The target was a DUF2584 domain-containing protein from Bacillales.

Target sequence: MGFSIEVNGEIVTHNQAERLGDRSFRLVKDGYHLYPLDSKVDIQIEEQKPPFGTAVITKVEWSSGWTTLFYELVSLSSVN

Starting antibody Fv, numbered sequentially along each chain: VH: QVQLVQSGAEVKKPGASVKVSCKASGYTFTDSDIHWVRQAPGQGLEWIGKIYPKYDDTHFNQKFEDRATLTVDRSTSTVYMELSSLRSEDTAVYYCAKGRKYSDGYWGQGTTVTVSS VL: DIQMTQSPSSLSASVGDRVTITCRTSGNIFGWLAWYQQKPGKAPKLLIYNANKLADAVPSRFSGSGSGTDYTLTISSLQPEDFATYYCQHDSVRSYTFGGGTKVEIK

Structure prediction before any mutation:
Amino acid sequence: MGFSIEVNGEIVTHNQAERLGDRSFRLVKDGYHLYPLDSKVDIQIEEQKPPFGTAVITKVEWSSGWTTLFYELVSLSSVN
Amino acid sequence: QVQLVQSGAEVKKPGASVKVSCKASGYTFTDSDIHWVRQAPGQGLEWIGKIYPKYDDTHFNQKFEDRATLTVDRSTSTVYMELSSLRSEDTAVYYCAKGRKYSDGYWGQGTTVTVSS
Amino acid sequence: DIQMTQSPSSLSASVGDRVTITCRTSGNIFGWLAWYQQKPGKAPKLLIYNANKLADAVPSRFSGSGSGTDYTLTISSLQPEDFATYYCQHDSVRSYTFGGGTKVEIK
Repeated sequence: MGFSIEVNGEIVTHNQAERLGDRSFRLVKDGYHLYPLDSKVDIQIEEQKPPFGTAVITKVEWSSGWTTLFYELVSLSSVN
Repeated sequence: QVQLVQSGAEVKKPGASVKVSCKASGYTFTDSDIHWVRQAPGQGLEWIGKIYPKYDDTHFNQKFEDRATLTVDRSTSTVYMELSSLRSEDTAVYYCAKGRKYSDGYWGQGTTVTVSS
Repeated sequence: DIQMTQSPSSLSASVGDRVTITCRTSGNIFGWLAWYQQKPGKAPKLLIYNANKLADAVPSRFSGSGSGTDYTLTISSLQPEDFATYYCQHDSVRSYTFGGGTKVEIK
């Protein structure tokens, strides 16, 4: 038995993130993705767009071919 | 449990500055934004700005950018809002409010600032 | 950046009436909208968050709906204690924007 894990340097949301609080979000992604906890990563809405801001990932869950990311926005870019 | 306690009322002359404090308790101070919102007599709510104490991340309503300053003292869990170059139209009740997580919504009791000659 | 247009600015209604207040935004806010109640001399009280979720200890006669740029607060059966001013509010993470308010007067 084997599976693929993708290592990502940024979070691309496609406006699918669920807002849990002022700066707290939950995003479900297809596939298994590996992110470092407690490290800053860029947030983008779409792949080719400038970053929306910077986040810290607080939790990563893997289940049934899905990754659920929990993250906290740290700073925002000047782009809407 | 969560409480935001603000400093007392202030009377100032035009051209002066005012510094209002907001002491937070009952939660992890660095985990939530603190917002400042004011309300002039008979008027609506007007957002001034916010600070995220964990990273010193600040954002302001454009109207207040060059007169408002937000600072924190993490050792006392206190946020300070300073407004400079006061005018009579700055007469208002000033509120601090904790950033929301799910259904919580905590506000300070308000601080009346009166600017008169 | 996002402009909030709240209507009506005031209304009068009788106890038991269904009251509807609207909030329109200048761009899509993805349901990141709250409703607040404010009584004279008091800080605002959260009623609805994320467009349609009821805050703790808020009576079920209050409900929120809408998406995109059009949002609605509904009071299904107005009570005497609902005499207040109501504000919609958007949190874009960069800024907070309040609507102009709706004063509800009970006949």

All structures and binding effects described here were predicted by computation, not measured in a laboratory.

## Mutant 1

Light Arg94→Tyr replaced a CDR-L3 residue that lay against target Phe52 and Leu76 and hydrogen-bonded to the backbone of Phe52, Ser77 and Val79. Predicted affinity was essentially unchanged, and the starting design remained the incumbent. Tyrosine kept the backbone bonds to Phe52 and Ser77, and its added packing against Ser77 and Val79 may have offset the bonds lost.

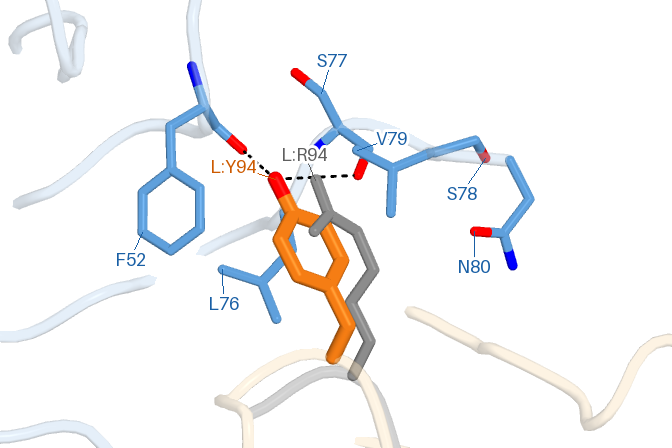
Light Arg94→Tyr near target Phe52, Leu76, Ser77 and Val79, with the old side chain gray, the new one orange and target residues blue. These views use one predicted model apiece and draw its polar contacts as dashes; the text goes by what most predictions agree on, which may be fewer bonds.

## Mutant 2

Heavy Asp57→Tyr was paired with light Asn50→Lys. The aspartate had formed a salt bridge with target Arg23, and the asparagine had bonded to the backbone of target Arg19. The mutant was predicted to bind more weakly and was dropped. It could not be placed reliably, but removing an acid and adding a base near arginines was plausibly unfavorable.

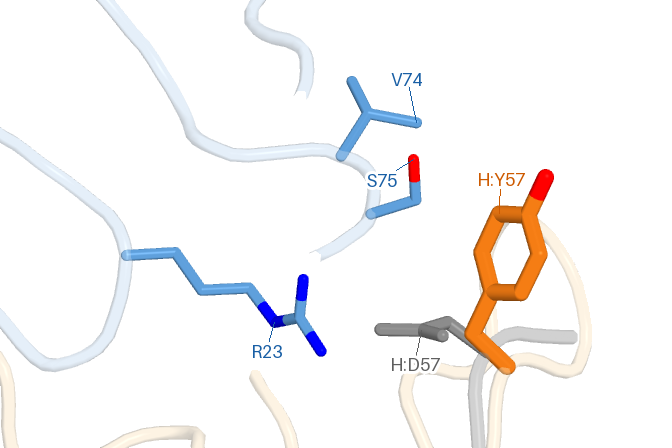
Heavy Asp57→Tyr, overlaid on the incumbent's pose, near target Arg23, Val74 and Ser75.

## Mutant 3

Heavy Asp33→Glu lengthened a CDR-H1 acid that formed a salt bridge with target Arg23, close to the like-charged Asp22. Predicted affinity increased, making this mutant the incumbent. Glutamate kept the bridge and added packing and a backbone hydrogen bond with Asp22, while heavy Tyr55 gained a bond to target Glu72. The longer reach probably improved the fit, despite some contacts lost elsewhere.

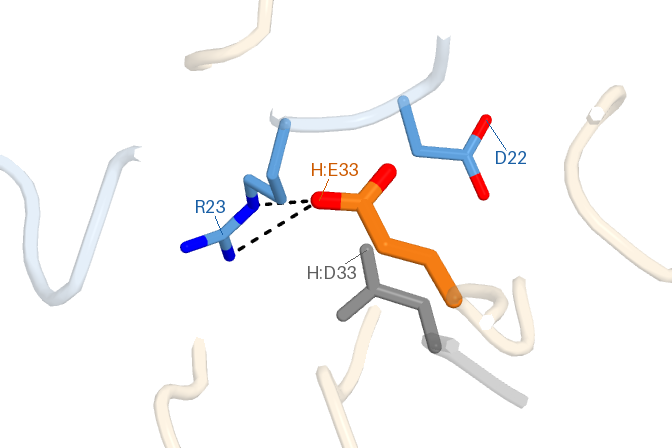
Heavy Asp33→Glu beside target Asp22 and Arg23.

## Mutant 4

In CDR-H2, heavy His59→Asn altered a residue resting against target Leu76. The mutation was expected to enhance affinity and was carried forward. Asparagine touched the same leucine, so the contacts did not explain the gain.

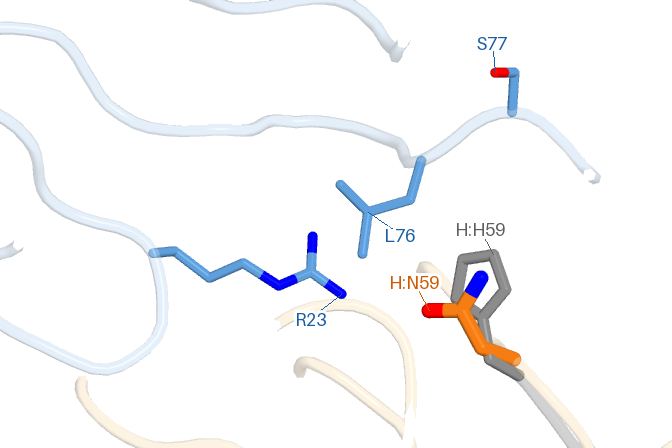
Heavy His59→Asn with target Arg23, Leu76 and Ser77.

## Mutant 5

This mutant combined heavy Lys50→Gln, heavy Tyr52→Trp and light Val93→Ile. The lysine had sat near target Arg23, the tyrosine had contacted Arg23 and bonded to Glu72, and the valine had touched Arg19, Phe25 and Leu76. Predicted affinity was far lower, and the incumbent stood. No dependable pose emerged; the bulkier tryptophan and isoleucine may have crowded the interface.

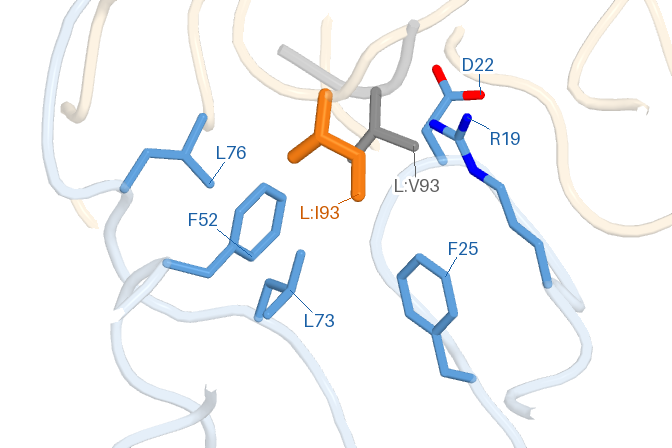
Light Val93→Ile among target Arg19, Phe25, Phe52 and Leu76.

## Mutant 6

Heavy Glu33→Asp restored the original acid where glutamate had engaged target Asp22 and Arg23. Predicted affinity decreased, so glutamate stayed. Aspartate preserved the salt bridge but lost the packing and backbone hydrogen bond, again suggesting that length mattered.

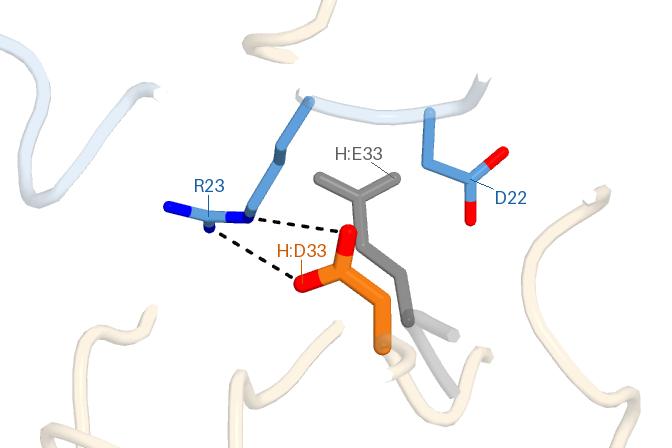
Heavy Glu33→Asp beside target Asp22 and Arg23.

## Mutant 7

Heavy Tyr55→Trp, heavy Gly99→Asp and light Arg94→Glu were introduced together. The tyrosine had contacted target Glu72 and Val74, the glycine had grazed Asp22, and the arginine had engaged Phe52, Ser77 and Val79. The combination was predicted to bind far worse and was discarded. Its pose was uncertain, although the new acids might have been repelled by Asp22 and by backbone carbonyls around Ser77.

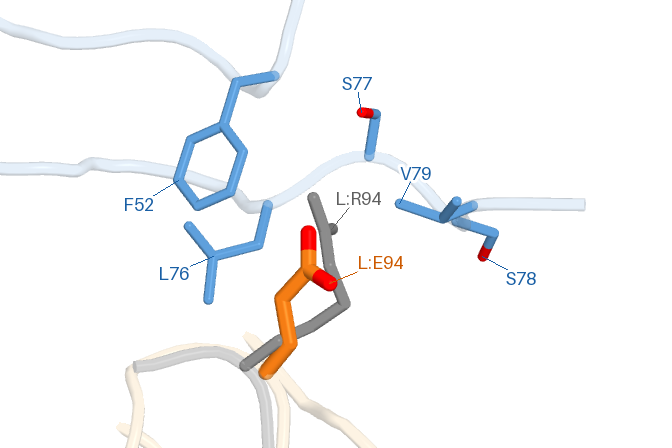
Light Arg94→Glu, overlaid on the incumbent's pose, near target Phe52, Ser77 and Val79.

## Mutant 8

Heavy Asn59→Tyr and light Trp32→Ser replaced residues lying against target Leu76 and Arg19, respectively. Together they were expected to reduce affinity sharply, and neither was kept. Without a reliable complex, the effect of added bulk at one site could not be separated from that of lost bulk at the other.

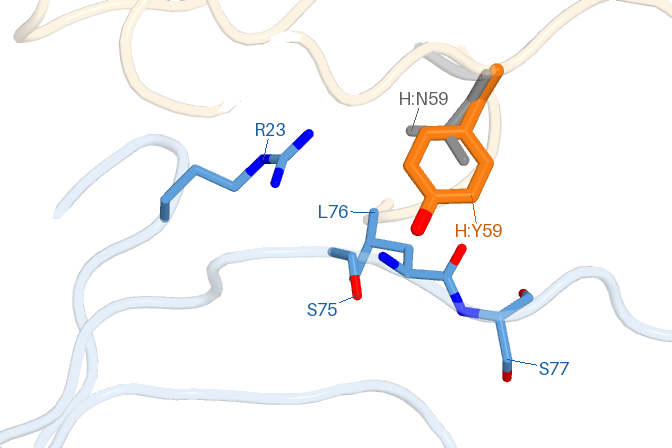
Heavy Asn59→Tyr, overlaid on the incumbent's pose, near target Arg23 and Leu76.

## Mutant 9

Heavy Tyr52→Met and Tyr55→Leu removed rings that both hydrogen-bonded to target Glu72 and leaned on Arg23 and Val74, respectively. Predicted affinity decreased greatly, leaving the incumbent in place. The binding geometry was unresolved, but neither new side chain could donate a hydrogen bond to Glu72, a plausible cause.

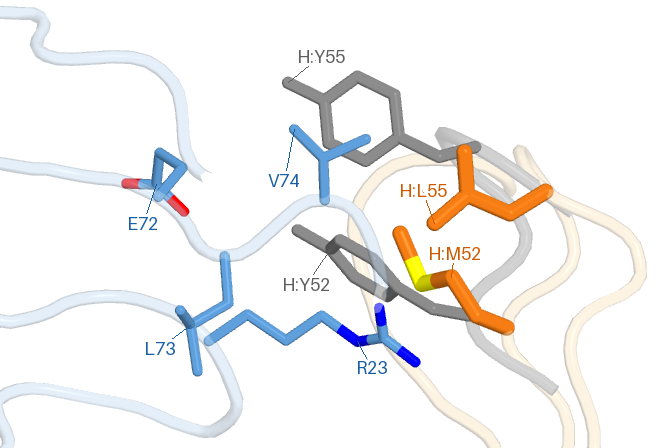
Heavy Tyr52→Met and Tyr55→Leu with target Arg23, Glu72 and Val74.

## Mutant 10

Heavy Tyr55→Asn accompanied light Trp32→Ser and Asp91→Ala. The tyrosine had contacted target Glu72 and Val74, while both light residues had met target Arg19, the aspartate through a salt bridge. This mutant was predicted to bind much more weakly and was set aside. No trustworthy pose was obtained. Losing the acid and both aromatic side chains probably mattered, though no single mutation could be blamed.

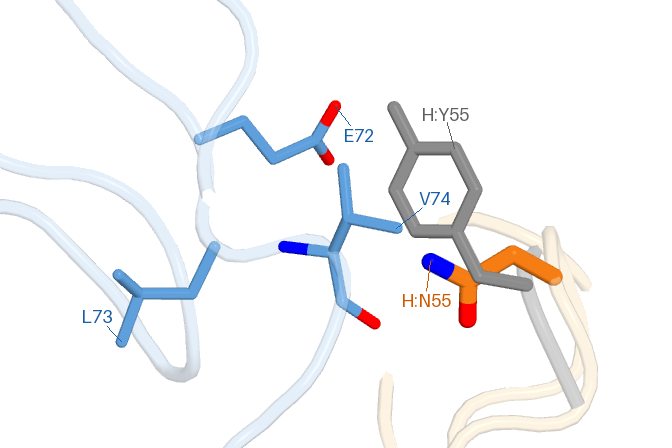
Heavy Tyr55→Asn, overlaid on the incumbent's pose, near target Glu72 and Val74.

## Mutant 11

Heavy Glu33→Gln neutralized the residue that touched target Asp22 and formed a salt bridge with Arg23. Predicted affinity was lower, and glutamate was retained. Glutamine still touched both but offered Arg23 only a hydrogen bond, while heavy Asp57 and Asn59 lost contacts with target Leu76. Attraction to Arg23 apparently outweighed any repulsion from Asp22.

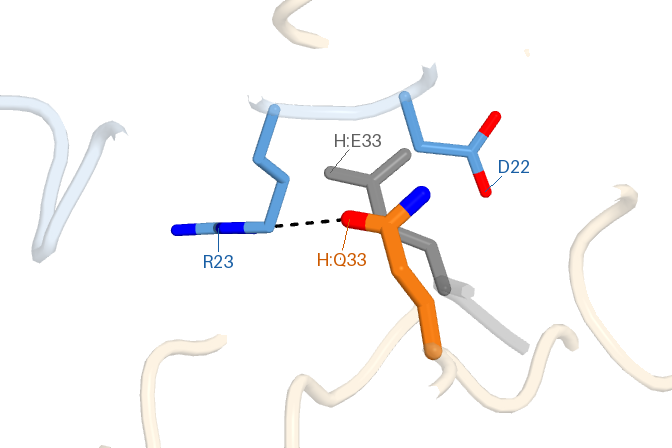
Heavy Glu33→Gln beside target Asp22 and Arg23.

## Mutant 12

Heavy Lys101→Asp and Tyr102→Arg, both in CDR-H3, were combined with light Arg94→Lys. In the incumbent, Lys101 brushed target Leu20, Tyr102 had no stable contact, and Arg94 engaged target Phe52, Ser77 and Val79. The mutant was predicted to bind more tightly and became the incumbent.

Light Lys94 bonded to the backbone of target Phe52 and Ser77 and lay against Phe52 and Leu76. Heavy Asp101 grazed target Leu20 and Gly21, and heavy Arg102 found no steady partner. Light Phe30 and Trp32 gained packing with target Asn15 and Phe25, respectively. Better seating of the light chain may have helped, but no mutation's contribution was isolated.

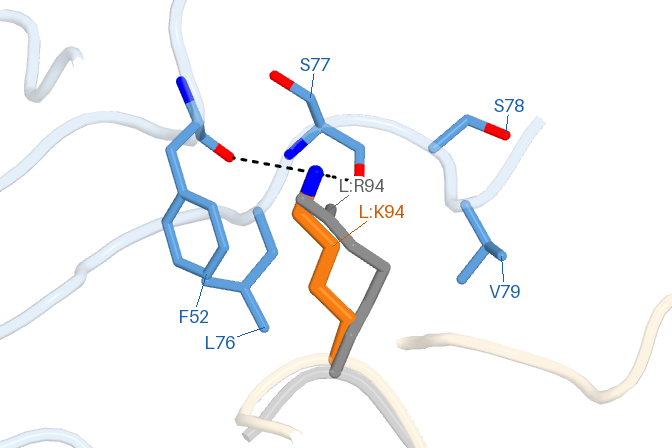
Light Arg94→Lys with target Phe52, Leu76 and Ser77.

## Mutant 13

Light Trp32→Phe shrank a CDR-L1 side chain resting on target Arg19 and Phe25. Predicted affinity was much lower, and the mutation was rejected. Phenylalanine made no lasting contact, while heavy Asn59 and light Val93 lost packing with target Leu76 and Phe52, respectively. The smaller ring may have unsettled the wider interface.

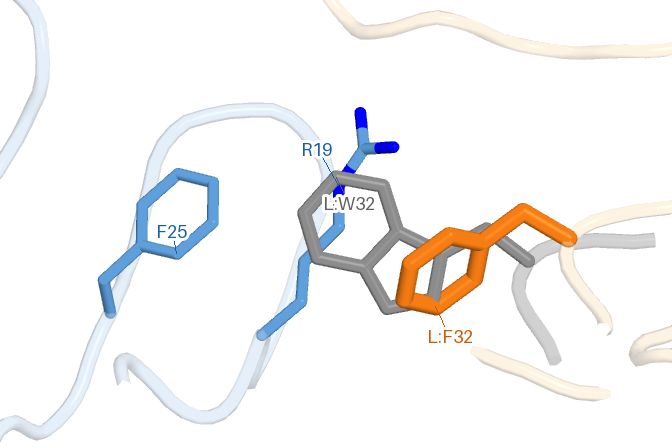
Light Trp32→Phe with target Arg19 and Phe25.

## Mutant 14

Heavy Glu33→Asn was combined with light Trp32→Phe. The glutamate had engaged target Asp22 and Arg23, and the tryptophan Arg19 and Phe25. The pair was predicted to bind far worse, so the incumbent held. The pose was uncertain, but the result matched earlier losses from this phenylalanine and from shortening or neutralizing heavy Glu33.

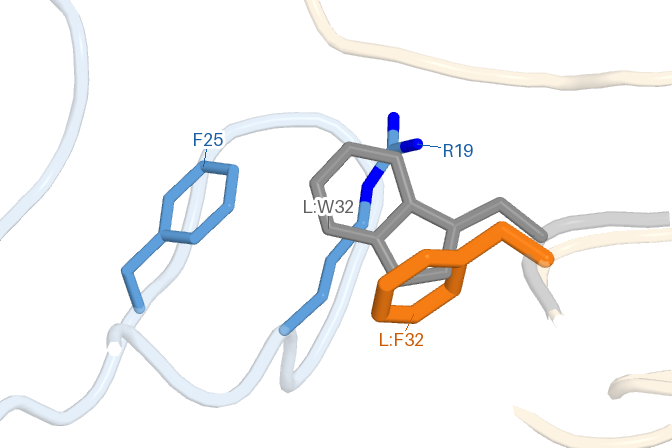
Light Trp32→Phe, overlaid on the incumbent's pose, near target Arg19 and Phe25.

## Mutant 15

Heavy Ile34→Met changed a residue with no stable target contact, and light Trp32→Arg removed the ring lying against target Arg19 and Phe25. Predicted affinity was higher, and both mutations entered the incumbent. Methionine also lacked steady contact, and arginine only skimmed target Asn15. Heavy Asn59 gained a hydrogen bond to the backbone of target Leu76, while light Asp91 lost one to target Arg19. These shifts did not clearly explain the gain, but the tryptophan's packing was evidently dispensable in this combination.

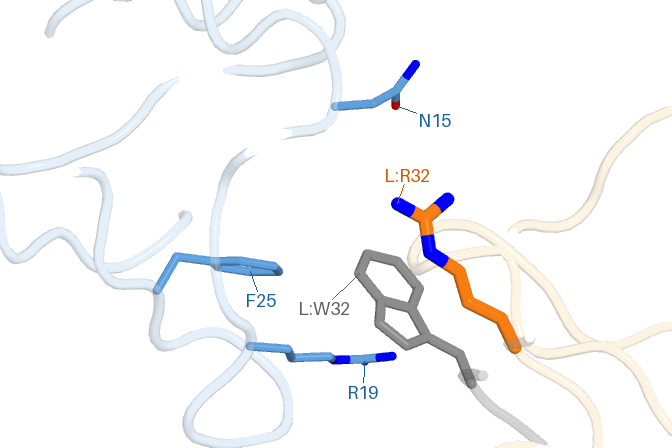
Light Trp32→Arg with target Asn15, Arg19 and Phe25.

## Mutant 16

Heavy Gly99→Ala added a methyl group at a position in marginal contact with target Asp22. The mutation was expected to reduce affinity and was not adopted. Alanine likewise grazed Asp22, but heavy Asn59 lost packing with target Leu76, as did light Val93 and Lys94 with target Phe52. Glycine may have allowed a CDR-H3 conformation that seated both chains better.

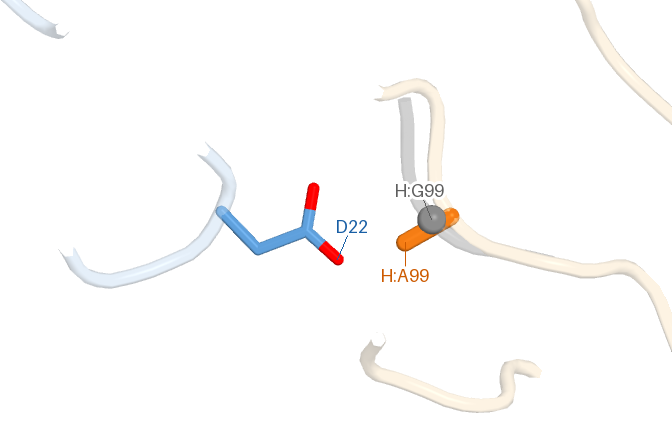
Heavy Gly99→Ala beside target Asp22.

## Design and target preferences

Mutant 15 was the best overall and was predicted to bind far more tightly than the starting design, with moderate confidence in its modelled interface. It carried heavy Asp33→Glu, Ile34→Met, His59→Asn, Lys101→Asp and Tyr102→Arg, plus light Trp32→Arg and Arg94→Lys.

Final sequence: VH: QVQLVQSGAEVKKPGASVKVSCKASGYTFTDSEMHWVRQAPGQGLEWIGKIYPKYDDTNFNQKFEDRATLTVDRSTSTVYMELSSLRSEDTAVYYCAKGRDRSDGYWGQGTTVTVSS VL: DIQMTQSPSSLSASVGDRVTITCRTSGNIFGRLAWYQQKPGKAPKLLIYNANKLADAVPSRFSGSGSGTDYTLTISSLQPEDFATYYCQHDSVKSYTFGGGTKVEIK

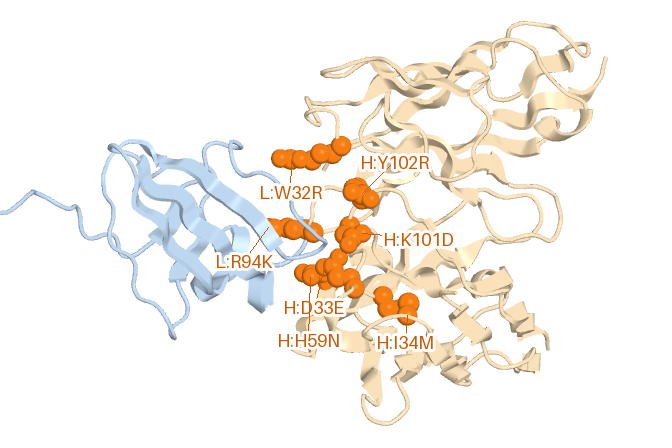
The final complex, with the target pale blue, the binder pale orange and side chains that differ from the start shown as orange spheres.

The predictions favored acids facing the target's arginines: heavy Glu33 and Asp57 at Arg23, and light Asp91 at Arg19. The evidence was clearest at heavy 33, where both length and charge counted. They also favored heavy Tyr52 and Tyr55 as hydrogen-bond donors to target Glu72, although these were changed only in combinations. The target's hydrophobic Phe25, Phe52 and Leu76 were met by a compact valine at light 93, with asparagine preferred to histidine at heavy 59 beside Leu76. Light 94 accepted long side chains able to pack and donate hydrogen bonds to the target backbone.

The predictions argued against aspartate or glutamine at heavy 33, alanine at heavy 99 and phenylalanine at light 32, where tryptophan, or arginine alongside heavy Met34, fared better. Combinations that replaced the CDR-H2 tyrosines, removed salt-bridging acids or put acids at heavy 99 and light 94 were also disfavored.